# Designing a minibinder against a purine NTP pyrophosphatase

The surface covered by this binder combined exposed rings, short polar side chains and charged groups, contributed by helices, strands and loops. It belonged to a non-canonical purine NTP pyrophosphatase from Bacillota.

Target sequence: MDVLIGTTNPSKVQMFERMLQGHGLTFLTLGDLGVFQEPQETGATPEENARIKAAFYGRIHPRVICNDSGLYFAALSLDDPRQPGLHVRTPRGVRLDDEQMIAYYAALARSLGGRARALYLNGYAVCREGRVFSLAENDLTDETGSFDMVDRPSPQRHPGWPLDSLSIDRRTGAYFTDDAAEEAVSEAERLEAQARRARLVRFLETSLGL

Starting binder, 63 residues: MKELFEEALRLYFEYEDAEEEGMTLKEFIEKNIKDKELRIMFRSHVRFDPNDPIQEFYENYVQ

This is the structural model for those sequences.
């Protein structure tokens, strides 16, 4: 059984392959099918965009997996114009470099009181023989997946990861640029991550008819 | 840079296996990851779990 993965992110491709190993599946990429056309991502949420992509590629392949993600502040409604959403690097319609990103998001965090809970929202979709199924992995209430963004940048820089200089691990209080932030995962957080992964796997298996 | 990204991804999946068997993130890092750049990339996979930051990094620095 062939399944098309409608993403260019190699981490996501390998993750789907790993999640679904043992079903005798062959995974195809867009490149394998010679597909270079991409749908406009006009949805307001990652789940809506994943559905749009799955439906689009589902016209040319009978089994498709797609996903999308975006950055959201928990204190804002999903449709608040201050939400970065799907435009993390392009919040003003043009691409920001690392230092411009830090300046922009520090100002945004200041407008929210100087420290604001933030998280990535994820959407997944399957198209199977023209039917679209979707999953919102999490929502704004997801404390486990959250970090804080602050208005005072650390002087440390991780090139390619500009928001690490503004992001605080909610358990330790350390910037993501501080090595100490890498050490703390509670058993409860670990179990919730495992449950979230299991829910995603069940969604994929059910939607694909496995 | 590509090689470093790919190694970090491989370590991420090894950590998922080790974590399932009870190893903590701290223990895994101390045992397996000495290079600072590798640790940053690995930690990003653990922290963001193939979200936009991973895609952004790949597009800007690996390709």
């Amino acid at each position: 059984m062939d399944v098309l993965i409608g993403t260019t992110n190699p981490s996501k491709v390998q993750m789907f392959e790993r999640m679904l190993q043992g079903h005798g599946l062959t995974f195809l990429t867009l490149g394998d099918l010679g597909v270079f056309q991409e749908p406009q991502e006009t949805g307001a949420t990652p789940e809506e965009n994943a559905r749009i992509k799955a439906a689009f590629y589902g016209r040319i392949h009978p089994r498709v997996i797609c996903n999308d993600s975006g950055l959201y502040f928990a204190a804002l409604s999903l449709d608040d114009p201050r939400q970065p959403g799907l435009h993390v690097r392009t919040p003003r319609g043009v691409r920001l470099d690392d230092e411009q990103m830090i300046a922009y998001y520090a100002a945004l965090a200041r407008s929210l009181g100087g420290r604001a809970r933030a998280l990535y929202l994820n959407g997944y979709a399957v198209c199977r023989e023209g039917r679209v199924f979707s999953l919102a992995e999490n929502d704004l209430t997801d404390e486990t997946g959250s970090f804080d963004m602050v208005d005072r940048p650390s002087p440390q820089r991780h090139p390619g990861w500009p928001l690490d200089s503004l992001s605080i691990d909610r358990r330790t209080g350390a910037y993501f640029t501080d090595d100490a932030a890498e050490e703390a995962v509670s058993e409860a957080e670990r179990l919730e991550a495992q449950a979230r992964r299991a829910r995603l796997v069940r969604f994929l298996e059910t939607s694909l008819g496995l | 840079m590509k090689e470093l990204f790919e190694e970090a991804l491989r370590l991420y999946f090894e950590y998922e296996d080790a974590e399932e068997e009870g190893m903590t993130l701290k223990e895994f890092i101390e045992k397996n990851i000495k290079d600072k750049e590798l640790r940053i990339m690995f930690r990003s996979h653990v922290r963001f779990d193939p979200n936009d930051p991973i895609q952004e990094f790949y597009e800007n620095y690996v390709q």

The binder's first helix lay along the target's P10 to R18, while its third and fourth helices reached Y120, W161 and F176. All structures and binding outcomes here were predicted by computer rather than measured. Each step edited the best binder so far, called the baseline.

## Step 1: E56->D

The binder's E56, in helix 4, lay against the target's R89 and formed a salt bridge with it. Predicted binding after E56->D was stronger, and the edit entered the baseline.

D56 kept that bridge and added one to the target's R95. The shorter side chain probably placed its carboxylate where both arginines could share it.

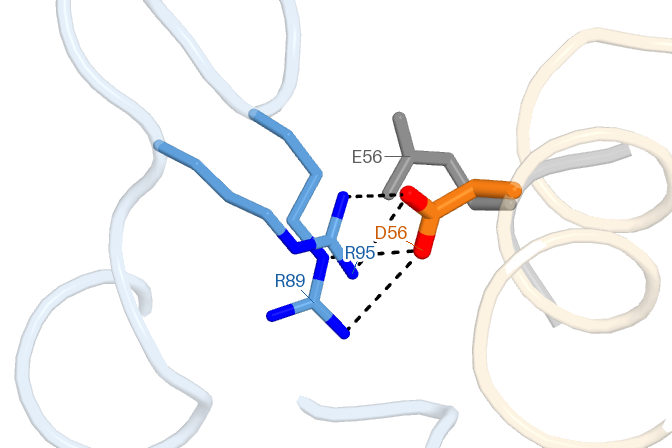
E56->D beside the target's R89 and R95, with the old side chain gray, the new one orange and target residues blue. The close-ups each come from a single predicted structure, whose polar contacts are dashed; the text counts only contacts that most of the models share.

## Step 2: P53->E + D56->E

In helix 4, the binder's P53 rested on the target's Y120 and W161, and D56 bridged R89 and R95. Against the baseline, the modelled advantage in binding went to the baseline itself.

E53 hydrogen-bonded to Y120 but left W161, and E56 bridged only R95. The binder's D52 also approached the like-charged target D68. Lost packing and poorer charge pairing may both have contributed.

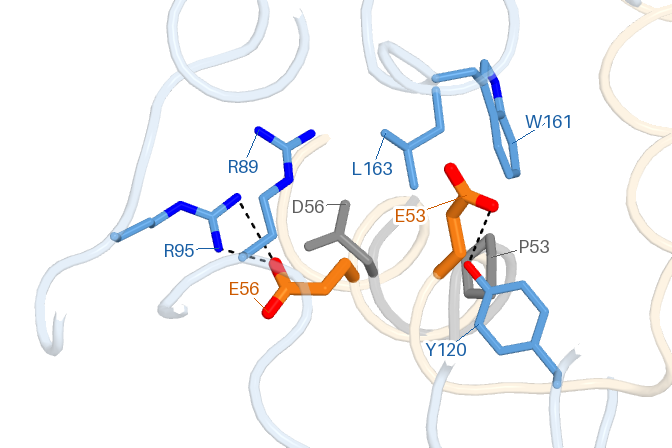
P53->E + D56->E with the target's R89, R95, Y120 and W161.

## Step 3: P50->G

The binder's P50, in the loop before helix 4, contacted the target's K12 and M15. The entry for P50->G was a predicted regression from the baseline.

Glycine only grazed those residues, and the binder's P53 lost contact with the target's W161. Removing the proline ring plausibly cost both packing and loop rigidity.

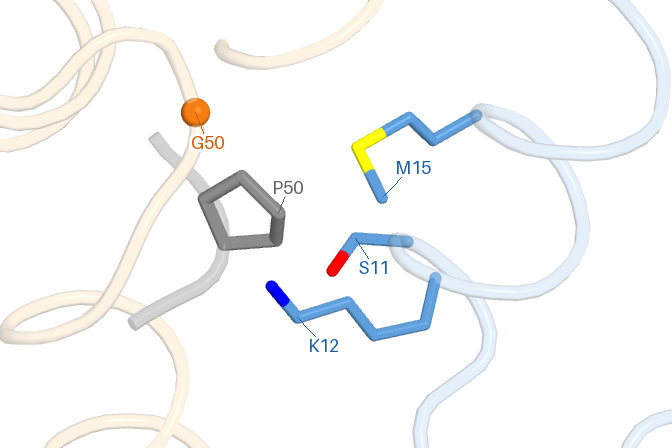
P50->G near the target's S11, K12 and M15.

## Step 4: N51->S + P53->I

The binder's loop residue N51 touched the target's S69 and Y120 and hydrogen-bonded to N122, while P53 lay on Y120 and W161. Introduced together, these edits were a large setback for computed binding.

The binder shifted. S51 met the target's M15 and hydrogen-bonded to N122 and Y124, but I53 found no lasting contact. Branched isoleucine may have fitted the aromatic surface poorly, though neither edit was tested alone.

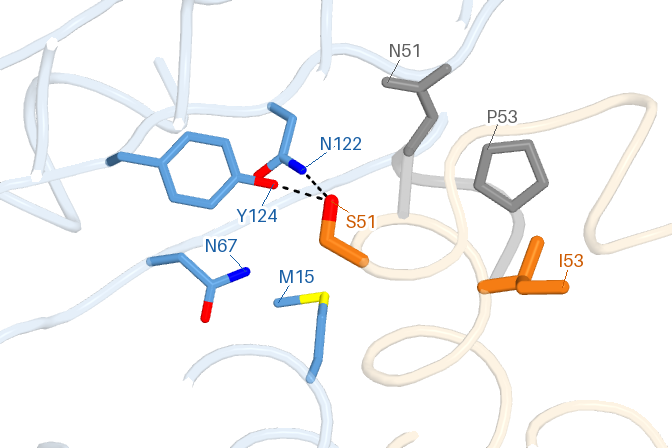
N51->S + P53->I near the target's M15, N122 and Y124, with the old binder laid onto the new pose.

## Step 5: H45->F + P50->G

The binder's H45, in helix 3, hydrogen-bonded to the target's S11, and P50 contacted K12 and M15. This variant was predicted to be a stronger binder than the baseline, and both edits were carried forward.

F45 only brushed S11, and G50 lightly touched S11 and K12. Since P50->G alone had hurt, phenylalanine evidently made the difference alongside glycine. These sparse contacts did not explain why.

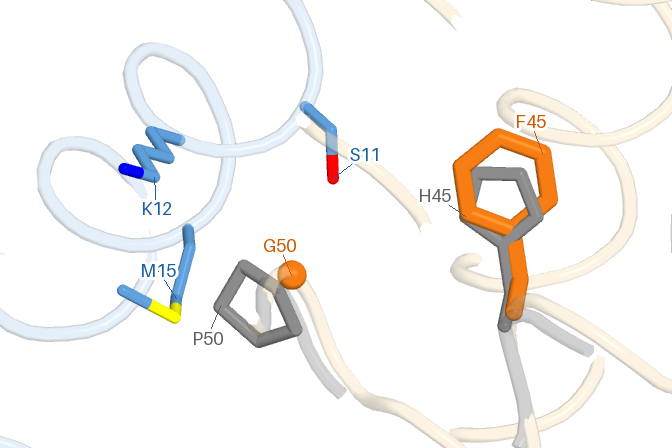
H45->F + P50->G beside the target's S11, K12 and M15.

## Step 6: Y58->K

The binder's Y58, in helix 4, covered the target's N9 and P10. Binding after Y58->K was predicted to be much weaker.

K58 held no stable contact, and the binder moved, separating its L9 from the target's P10 and its F48 from F176. A flat ring against proline probably provided an anchor that flexible, charged lysine could not.

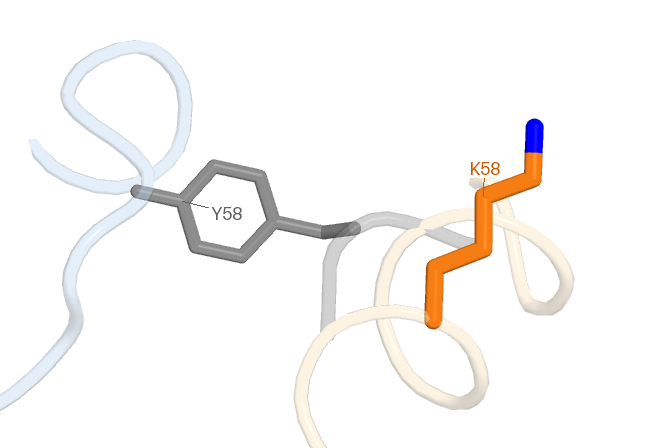
Y58->K, with the old binder laid onto the new pose and no target residue close enough to draw.

## Step 7: E16->D

The binder's E16, in helix 1, formed a salt bridge with the target's R18. In modelled binding, E16->D and the baseline were roughly tied, so E16 stayed.

D16 made the same bridge. Arginine's long, mobile side chain could presumably accommodate either acid.

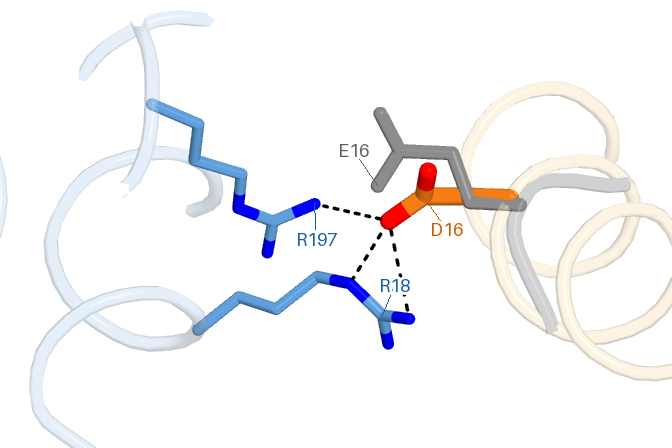
E16->D with the target's R18 and R197.

## Step 8: F5->Q

The binder's F5, in helix 1, made only glancing contact with the target's N9 and P10. F5->Q registered as a regression in predicted binding.

Q5 settled against the target's S11 and the pose changed, taking the binder's L9 off P10. The phenyl ring may have helped position the helix despite its light contact.

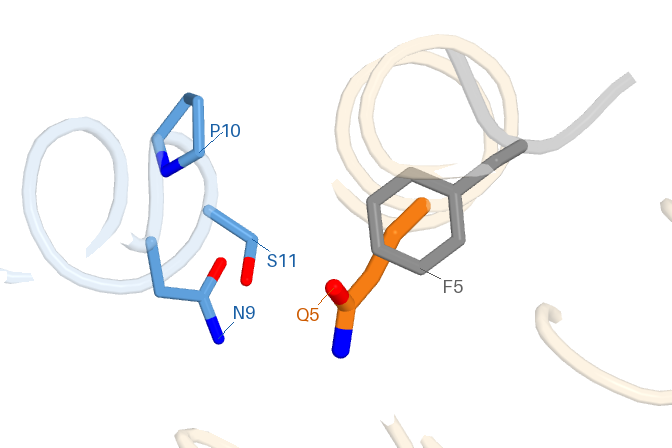
F5->Q near the target's N9, P10 and S11.

## Step 9: F57->T

The binder's F57, in helix 4, lay across the target's G160 and W161. In this binder, F57->T was a major setback for expected binding.

T57 merely skimmed the target's R89, and the binder repositioned, pulling its S44 off W161. Threonine was probably too small to cover the flat surface offered by glycine and tryptophan.

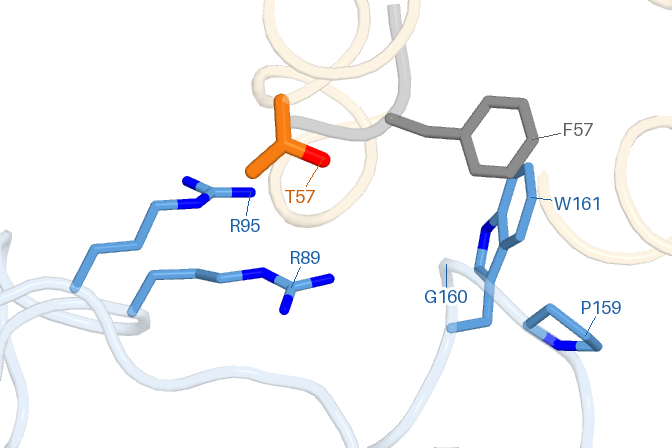
F57->T with the target's R89, G160 and W161.

## Step 10: D56->E + F57->M

The binder's D56 paired with the target's R89 and R95, and F57 covered G160 and W161. The variant was computed to be a far weaker binder than the baseline.

In a shifted pose, E56 lost both salt bridges and M57 touched W161 without G160. This agreed with the earlier preferences for aspartate and a ring, although the two effects could not be separated.

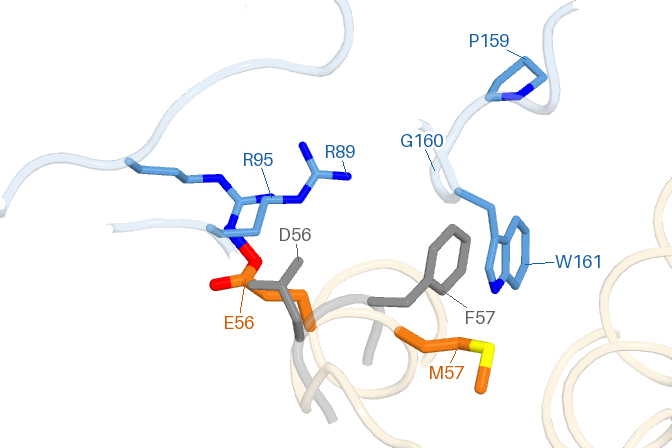
D56->E + F57->M with the target's R89, R95, G160 and W161.

## Step 11: F45->N + D56->K

The binder's F45 lightly touched the target's S11, while D56 bridged R89 and R95. Predicted binding after these edits was much weaker.

N45 made no persistent contact, and K56 paired with the target's D68 in an altered pose. Repulsion between lysine and the arginines was a plausible cause, but losing F45 may also have mattered.

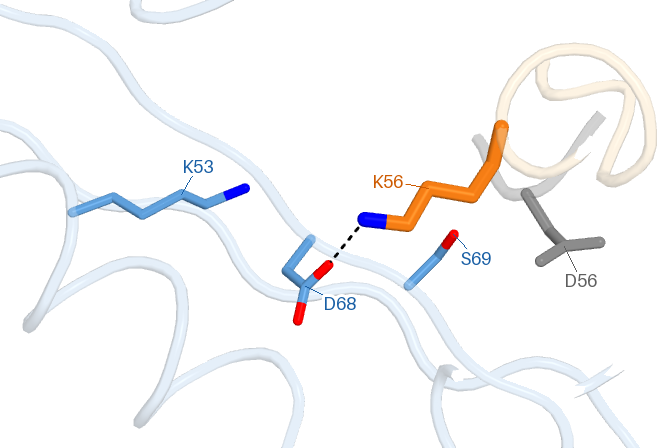
D56->K near the target's K53, D68 and S69, with the old binder laid onto the new pose.

## Step 12: F5->R + N51->L

The binder's F5 grazed the target's N9 and P10, and N51 touched Y120 and hydrogen-bonded to N122. The comparison of modelled binding gave the baseline a large advantage.

The binder moved, leaving R5 just touching the target's S11 and L51 against M15, M19 and Y124. The new hydrophobic contacts apparently could not offset the losses, which included those of the binder's L9 with P10 and F48 with F176.

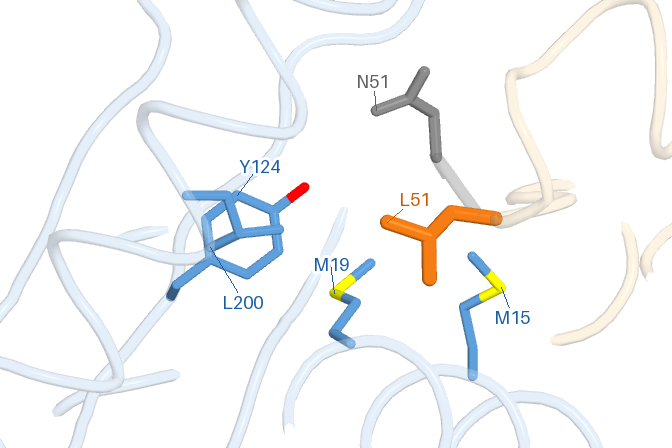
N51->L near the target's M15, M19 and Y124, with the old binder laid onto the new pose.

## Step 13: F13->Y + P53->A

The binder's F13, in helix 1, contacted the target's Q14, M15 and R18, while P53 rested on Y120 and W161. The pair marked a steep regression in computed binding.

Y13 kept Q14 and R18 but lost M15, and A53 retained only a faint contact with W161. Reduced nonpolar packing at either site could have been responsible.

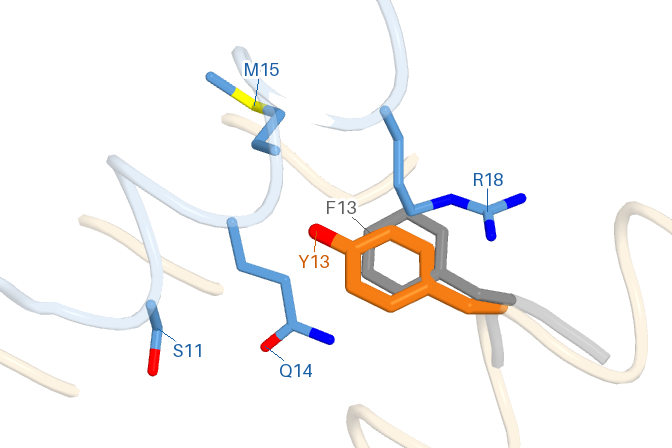
F13->Y with the target's Q14, M15 and R18.

## Step 14: R43->M + Y58->K

The binder's R43, in helix 3, formed a salt bridge with the target's E182, and Y58 covered N9 and P10. Together, the edits were a severe setback for predicted binding.

M43 touched E182 without pairing charges, K58 again found no stable partner, and the pose shifted. Y58->K alone had already caused a large loss, so methionine's effect remained unclear.

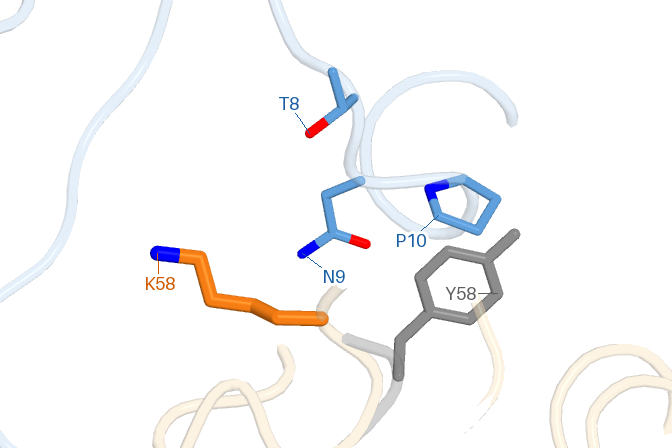
Y58->K beside the target's T8, N9 and P10.

## Step 15: N51->K

The binder's N51 lay against the target's Y120 and hydrogen-bonded to N122. The N51->K variant was expected to bind more strongly than the baseline, and it was kept.

K51 gave up the hydrogen bond but stayed on Y120, unlike serine and leucine in their paired variants. Elsewhere, the binder's R43 gained a salt bridge to the target's D179 and a hydrogen bond to the D178 backbone. Lysine's methylene chain may have suited the tyrosine ring, but its own contacts did not fully explain the gain.

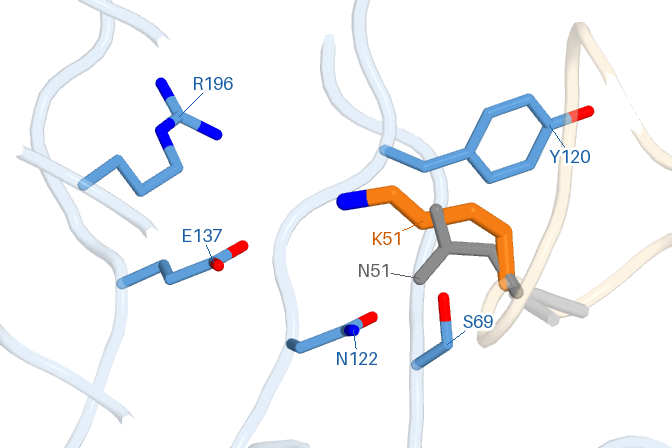
N51->K with the target's Y120, N122 and E137.

## The final design

The best design carried H45->F + P50->G + N51->K + E56->D. Its predicted binding was far better than that of the starting binder, and its interface was modelled with confidence.

Final sequence: MKELFEEALRLYFEYEDAEEEGMTLKEFIEKNIKDKELRIMFRSFVRFDGKDPIQDFYENYVQ

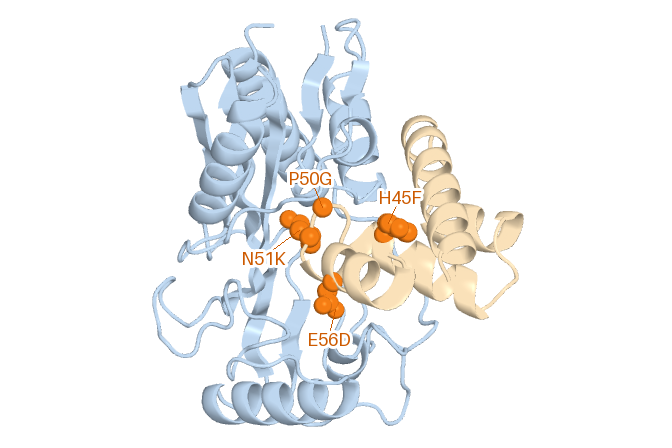
The final complex, with the target pale blue, the binder pale orange and side chains that differ from the start as orange spheres.

## What this target wanted from a binder

The predictions favored aromatic side chains on the target's exposed rings: binder F57 on G160 and W161, and Y58 on N9 and P10, with F5 also at P10. Binder P53 sat between Y120 and W161, and every variant replacing it fared worse, though always with a second edit.

The models also favored matching the target's arginines with acids. Aspartate at binder position 56 reached both R89 and R95, whereas either acid at position 16 served R18. Binder R43 complemented the target's D179 and E182, although its contribution was never isolated. In and near the binder's loop, the predictions preferred K51 against Y120, and G50 only in the company of F45.

The changes to avoid, by these predictions, were small or polar replacements for the aromatic anchors and, more tentatively, a positive charge at position 56. Such edits tended to displace the whole binder, and the contacts gained elsewhere did not make up for those lost.